# Mutating a minibinder against TraD

The target was the bacterial conjugal transfer protein TraD.

Target sequence: MAKSEKHEQWAADRVQYIRGLKSPNEQQRLMVILTDKADKTAQDVKTLSLLIQAEQAAEKAQEARARVMNLIQAEKRAEAKAARKARDNALYQSAGLLIMSGLVDSQTGKPVDDTAALLGALASLNDLSRDNPKWSDWKIRGQELLNSKKSDSTV

Starting minibinder: QSLPLNEEGAAALLELVREYIRKEIFRDEEELSEEEKAENERVLEALMRGFENDPEAAVAFAMNNKDEVIEKLGITEEEFDEFIKAALRQ

Backbone model:
């Protein structure tokens, strides 16, 4: 049994359903008119096929929406995963600054001094104005440290 | 009437569907009589009015004809998918 025969049977059944409607829309009315036409041209067959496909789409809109929603949700999940991974990587890079500055021991991953003392020192830096000229001085020193650590072989 | 679709995205999808249907029914335009062209325009407008009143049906129609739309309009699968997503973006 060819799939085109099942398609034709659906269309025939659908036409009977449409005939019973009180107020069929223009698309449905044209579908019935072309179905009933005795001597269809090749163009009539083509346009009837599109009208049938449009009626099928209206009936099956829920299934098509589900497929599209799955596509959208998969993309959103991939974006969220990528964003979390990027944030985690940025956090690891920021923690690396603590190792490079000597505030965290690279072997243990723990602060060299007391954890509360390290937190207090870092919070005090945040109390400084972003306009404080020390940021320029610290940038120069930080660049020297970055350059020095790049030349060292470390594990 | 319809689900809460993105208005700009839905309008773009409807134009995509219109262009696909037009290319399909006017494929051999120079061989069509003026009466056949007029009938084709009537059919096109009836289809588009139906889709304007039921944009979910337009999404379903486009999805069911994805490969043909891509081929007939000369767009990529990625471009097609973006039309669908834009119509449904909240």
């Amino acid at each position: 049994m060819a799939k085109s025969e099942k398609h034709e049977q659906w269309a025939a059944d659908r036409v009977q359903y449409i005939r019973g409607l009180k107020s069929p829309n223009e698309q449905q009315r044209l579908m019935v008119i072309l179905t009933d036409k005795a001597d269809k041209t090749a163009q009539d067959v083509k346009t009837l096929s599109l009208l049938i496909q449009a009626e099928q789409a209206a009936e099956k809109a829920q299934e098509a929406r589900a497929r599209v929603m799955n596509l959208i949700q998969a993309e959103k999940r991939a974006e969220a995963k990528a964003a979390r991974k990027a944030r985690d990587n940025a956090l690891y890079q920021s923690a690396g600054l603590l190792i490079m500055s000597g505030l965290v021991d690279s072997q243990t991953g723990k602060p060299v001094d007391d954890t509360a003392a390290l937190l207090g020192a870092l919070a005090s830096l945040n109390d400084l104005s972003r306009d404080n000229p020390k940021w320029s001085d610290w940038k120069i020193r930080g660049q020297e440290l970055l350059n020095s650590k790049k030349s060292d072989s470390t594990v | 009437q319809s689900l809460p679709l993105n208005e700009e995205g839905a309008a773009a999808l409807l134009e995509l569907v219109r262009e696909y249907i037009r290319k399909e029914i006017f494929r051999d335009e120079e061989e069509l009589s003026e009466e056949e062209k007029a009938e084709n325009e009537r059919v096109l407008e009836a289809l588009m009015r139906g889709f304007e009143n039921d944009p979910e049906a337009a999404v379903a129609f486009a999805m069911n004809n994805k490969d043909e739309v891509i081929e007939k309009l000369g767009i990529t699968e990625e471009e097609f998918d973006e039309f669908i997503k834009a119509a449904l973006r909240q």

All structures and binding outcomes here were computed, and none was measured.

## Trial 1: E39F

The E39F variant was predicted to bind more strongly than the starting design. In the binder's second helix, E39 had made no lasting contact, whereas F39 lay against target L30, I33 and L34. Covering this hydrophobic patch with an aromatic ring probably explained the gain. Elsewhere, binder E24 gained a backbone hydrogen bond to target Q43 and a salt bridge with K46, while binder N40 and R49 lost their links to target Q43 and E26, respectively. This variant became the working design.

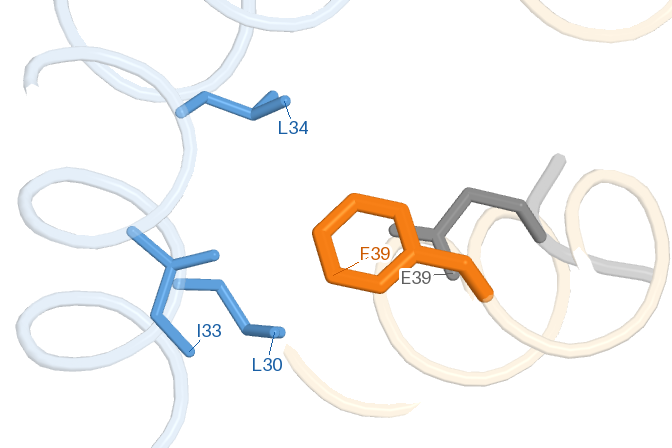
E39F beside target L30, I33 and L34, with the old side chain gray, the new one orange and target residues blue. Dashes in these pictures mark polar contacts in a single prediction; the discussion ignores those that don't recur across predictions.

## Trial 2: I25L

Once I25L was in the sequence, predicted affinity was higher. This first-helix position kept its backbone hydrogen bond to target Q43 and its packing against T47, and now reached L50 too. Leucine branches farther from the backbone than isoleucine, which may have fitted this surface better. Binder loop residue L32 also settled against target Q43. I25L joined the working design.

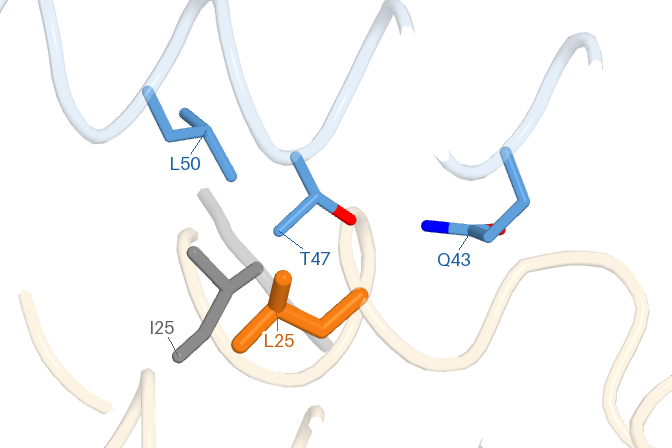
I25L with target Q43, T47 and L50.

## Trial 3: L3R

For L3R, the computed binding outlook was likely neutral. L3, in the binder's opening loop, had rested on target V68, and arginine found no regular partner. That hydrophobic contact appeared dispensable, but with no gain the working design kept L3.

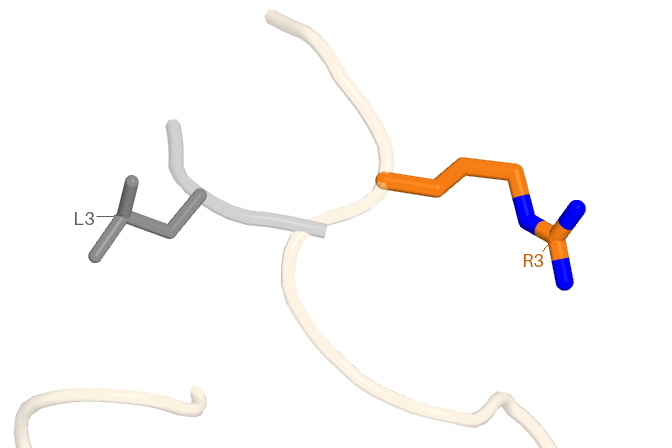
L3R, with the old binder laid onto the new pose and no target residue near enough to draw.

## Trial 4: V43Y

When the binder carried V43Y, its modelled affinity fell sharply. V43, in the second helix, had nestled among target L30, T47 and L51. Tyrosine exchanged L51 for L34, and binder E24 lost its hold on target Q43 and K46, although binder L47 picked up target L50. The large ring probably crowded a space suited to valine and shifted its neighbours. V43 stayed.

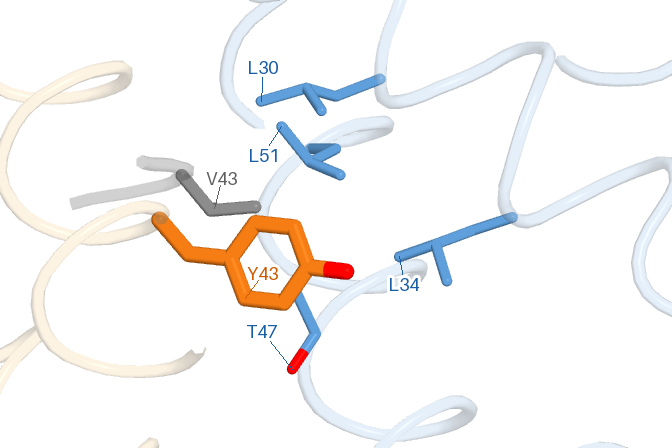
V43Y among target L30, L34, T47 and L51.

## Trial 5: N64D and E68Q

The variant with N64D and E68Q seemed, in the prediction, to bind about as strongly as the working design. In the third helix, N64 had only grazed target K60, and aspartate formed a salt bridge with it. Binder Q68 gave up the faint contact of E68 with target K46. Exposed charges are already well solvated by water, so pairing them may have added little. Neither mutation was kept.

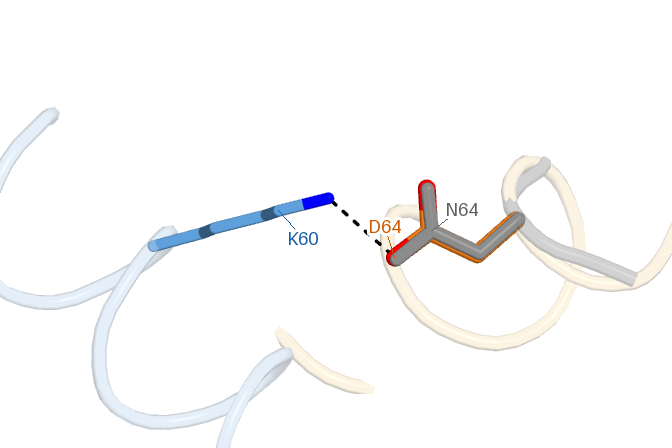
N64D beside target K60.

## Trial 6: S2E and N65Q

With S2E and N65Q in place, expected affinity was unchanged. Binder loop position 2 brushed target R65 as either serine or glutamate. In the third helix, the longer Q65 leaned on target Q53, replacing the hydrogen bond made by N65. The exchange may have been roughly even, and both mutations were set aside.

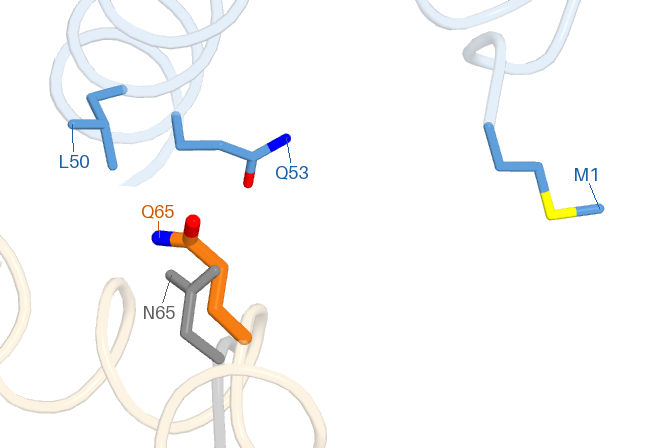
N65Q with target M1, L50 and Q53.

## Trial 7: L47F

The predicted binding outlook for L47F was strongly negative. L47, in the second helix, had sat against target Q27 and L51. The variant could not be placed reliably on the target, so its contacts were unknown. A rigid aromatic ring was plausibly too bulky for this site, and the working design retained leucine.

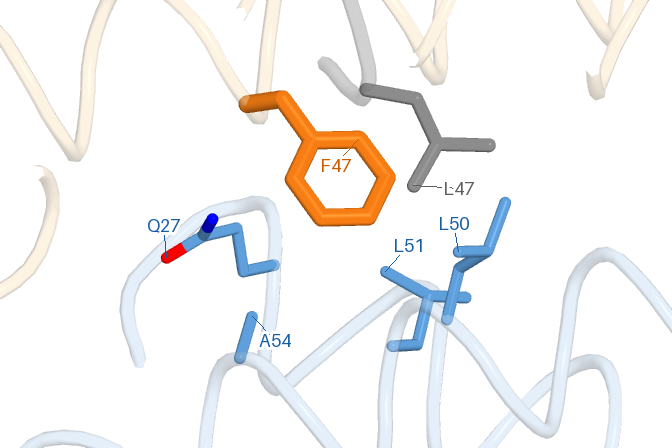
L47F with target Q27, L50, L51 and A54.

## Trial 8: Q1S

When the binder carried Q1S, its computed affinity held steady. Its first residue had only skimmed target R65, and serine made no persistent contact. Chain ends are often mobile, so there was probably little to lose. Q1S was not adopted.

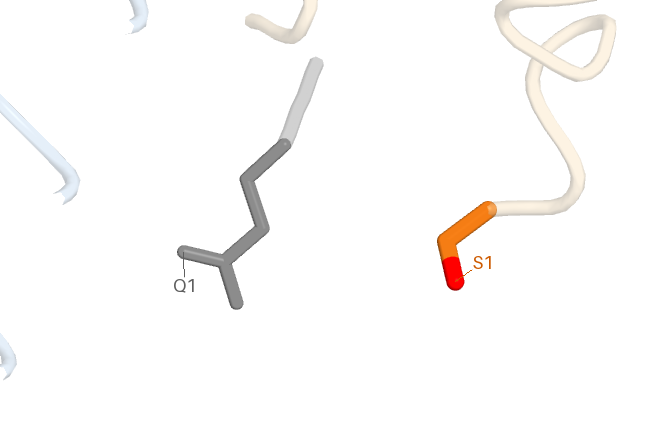
Q1S, with the old binder superimposed on the new pose and no target residue in drawing range.

## Trial 9: E56L and N64Y

The variant combining E56L and N64Y was predicted to bind about as well as the working design. Both mutations lay in the third helix. L56 firmed up light contacts with target A61 and R65, while Y64 met target K3 and Q53 in place of K60. The added packing brought no evident benefit, for reasons the contacts did not reveal, and neither mutation was carried forward.

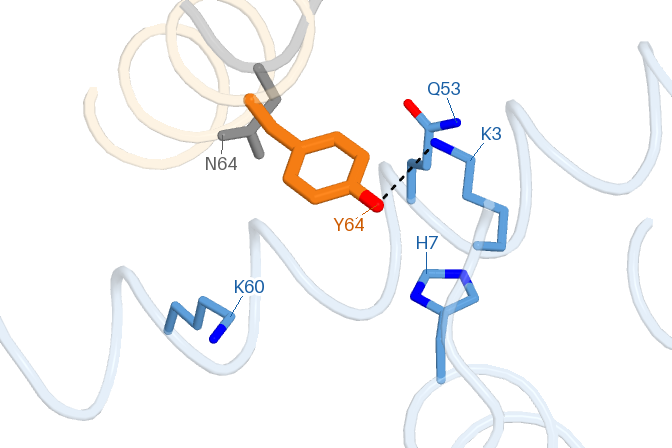
N64Y with target K3, H7, Q53 and K60.

## Trial 10: E56S

Once E56S was introduced, modelled affinity stayed level. Serine, like glutamate before it, made only glancing contact with target A61 and R65. Charged, hydrophobic and small polar residues had now fared alike at binder position 56, suggesting a tolerant site. E56 remained.

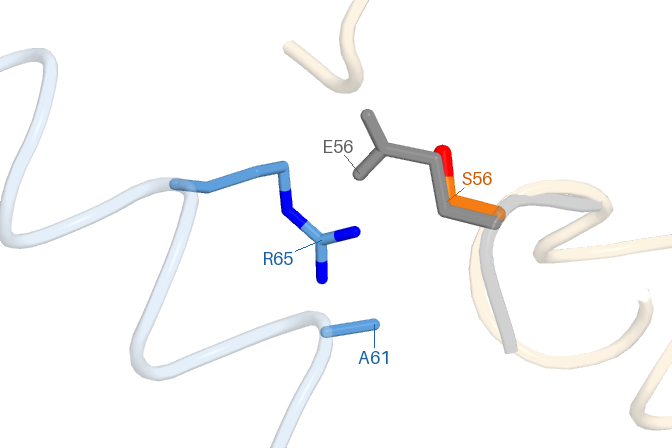
E56S near target A61 and R65.

## Trial 11: R27A

For R27A, the predicted effect on binding was likely neutral. Alanine removed a positive charge in the first helix that had stood close to target K46. However, binder K72 then approached that same lysine, and binder E24 lost its salt bridge to it. Any relief from repulsion may have been cancelled, and the mutation was dropped.

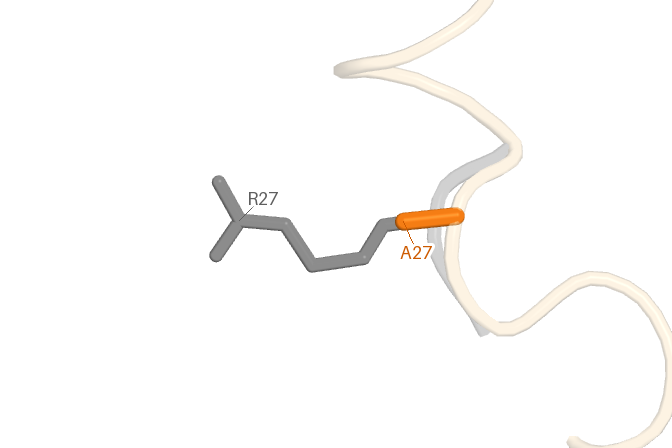
R27A, with the old binder laid onto the new pose and no target residue close enough to show.

## Trial 12: L25R and A46Q

When the binder carried L25R and A46Q, its expected affinity dropped steeply. L25 had rested against target T47 and L50, and A46, in the second helix, against target E26 and Q27. No trustworthy bound arrangement emerged for the variant. Arginine may have put charge against a nonpolar surface, or glutamine may have overfilled the space occupied by alanine, but their effects could not be separated. Both were discarded.

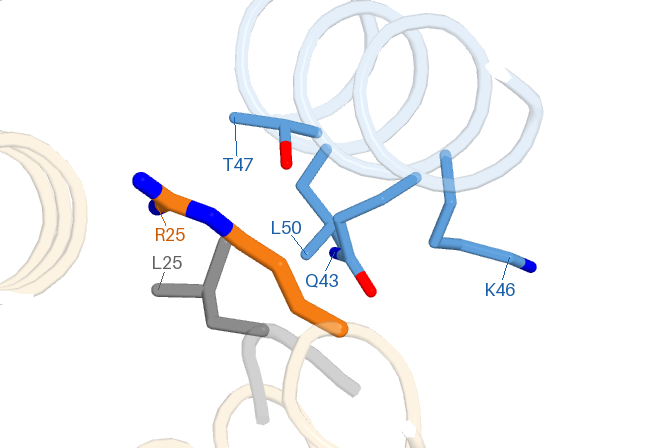
L25R, with the variant laid onto the earlier design's pose beside target Q43, K46, T47 and L50.

## Trial 13: L32S and R42I

The variant with L32S and R42I seemed, by prediction, to bind less strongly than the working design. Serine lost the binder loop's contact with target Q43. In the second helix, R42 had paired its charged tip with target E26 while also packing against L30, and isoleucine scarcely reached either.

Other contacts rearranged: binder R49 took over the bridge to target E26, for example, while binder F39 slipped off target I33 and binder E24 lost its hydrogen bond to target Q43. Either mutation could have caused the decline, and neither was kept.

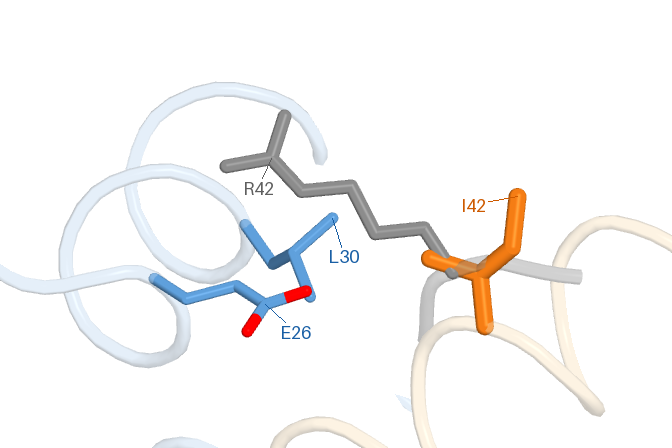
R42I with target E26 and L30.

## Trial 14: E68L

With E68L in the sequence, computed affinity was unchanged. The third-helix glutamate had lain just within reach of target K46, and leucine found no stable partner. As with the earlier glutamine, this position seemed too peripheral to matter much. The working design kept E68.

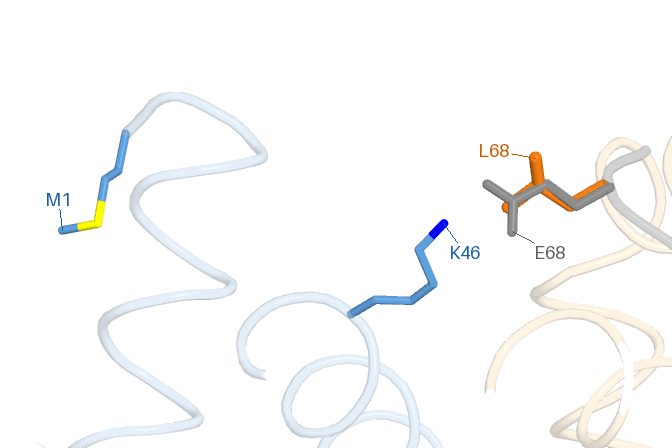
E68L with target M1 and K46.

## Trial 15: L47I and N65T

The modelled binding outlook for L47I with N65T was likely positive. I47 preserved leucine's contacts with target Q27 and L51 and added L50 and A54. T65 lost the hydrogen bond to target Q53 and only brushed it. Farther away, binder M63 and L88 closed against target V68 and binder K85 formed a salt bridge with target E75, while binder D54 lost its bridge to target R65.

A better fit of isoleucine to the hydrophobic surface was a plausible cause, although neither mutation was tried alone. Both entered the working design.

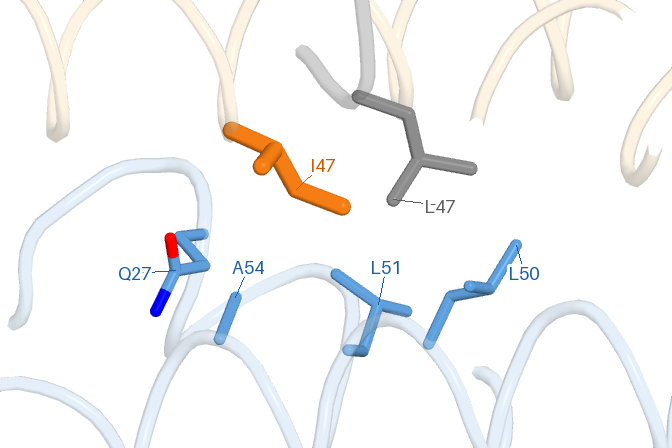
L47I among target Q27, L50, L51 and A54.

## Trial 16: Q1S and R89G

When the binder carried Q1S and R89G, its predicted affinity held steady. These positions, at opposite ends of the chain, had no lasting target contact before or after. Binder D54 regained its bridge to target R65, while binder L3, M63 and K85 lost interactions with target R65, V68 and E75, respectively. These shifts apparently had little net effect, and the pair was left out.

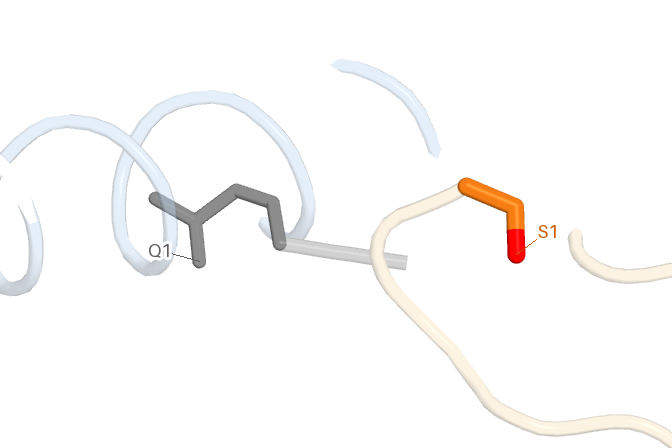
Q1S, with the old binder overlaid on the new pose and no target residue near enough to appear.

## Trial 17: D81M and E82M

The variant with D81M and E82M was expected to bind about as strongly as the working design. In the fourth helix, position 81 still only grazed target L71, and position 82 still had no regular partner. Hydrophobic side chains help mainly when they become buried, which these methionines apparently did not. Neither was retained.

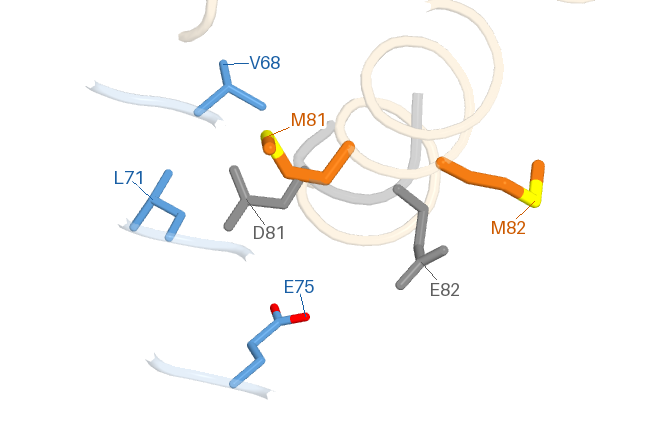
D81M and E82M with target V68, L71 and E75.

## Trial 18: N64D

Once N64D was added alone, predicted affinity was unchanged. Asparagine had lightly touched target K60 and R67, whereas aspartate lay against K60 and formed a salt bridge with it. Binder V43 and A60 gained contact with target L30 and K60, respectively, and binder L88 lost target I72. As in trial 5, the new charge pair brought no clear benefit, so N64 stayed.

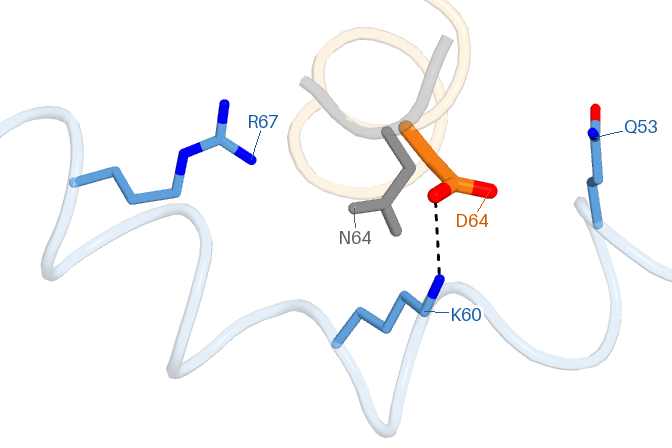
N64D with target Q53, K60 and R67.

## The final design

The best design overall carried I25L, E39F, L47I and N65T. It was predicted to bind far better than the start, and its interface was modelled with confidence.

Final sequence: QSLPLNEEGAAALLELVREYIRKELFRDEEELSEEEKAFNERVLEAIMRGFENDPEAAVAFAMNTKDEVIEKLGITEEEFDEFIKAALRQ

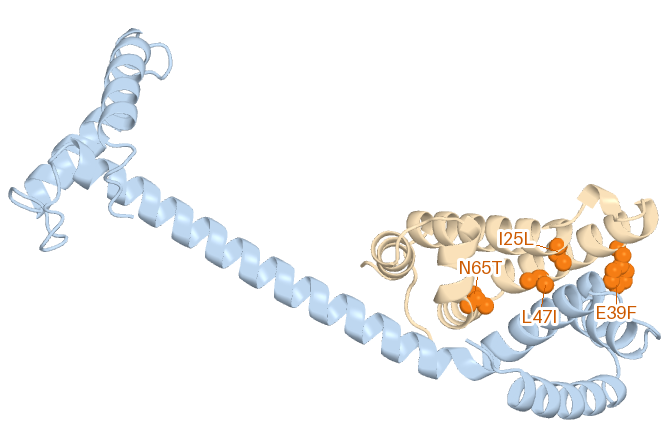
The whole final complex, with the target pale blue, the binder pale orange and side chains that differ from the start as orange spheres.

## What TraD wants from a binder

The predictions favored well-fitted hydrophobic side chains against the target's helices. Binder position 39 suited phenylalanine, covering target L30, I33 and L34, and binder position 25 suited leucine, against target T47 and L50. At binder position 47, isoleucine reached target Q27, L50, L51 and A54, and was favored together with T65. Binder position 43 did much better with compact valine than with tyrosine.

Around this core, the predictions favored keeping binder L32 beside target Q43, binder R42 paired with target E26, and a small residue at binder position 46, although that evidence came only from paired mutations. Binder M63, I84 and L88 covered target V68 in the final model but were never varied.

The changes to avoid, by prediction, were aromatic rings at binder positions 43 and 47, L25R with A46Q, and L32S with R42I. Mutations at the binder's ends or at positions 27, 56, 64, 68, 81 and 82 made little difference, even when they added a salt bridge. Predicted affinity responded most to side-chain size and shape at the target's hydrophobic surface.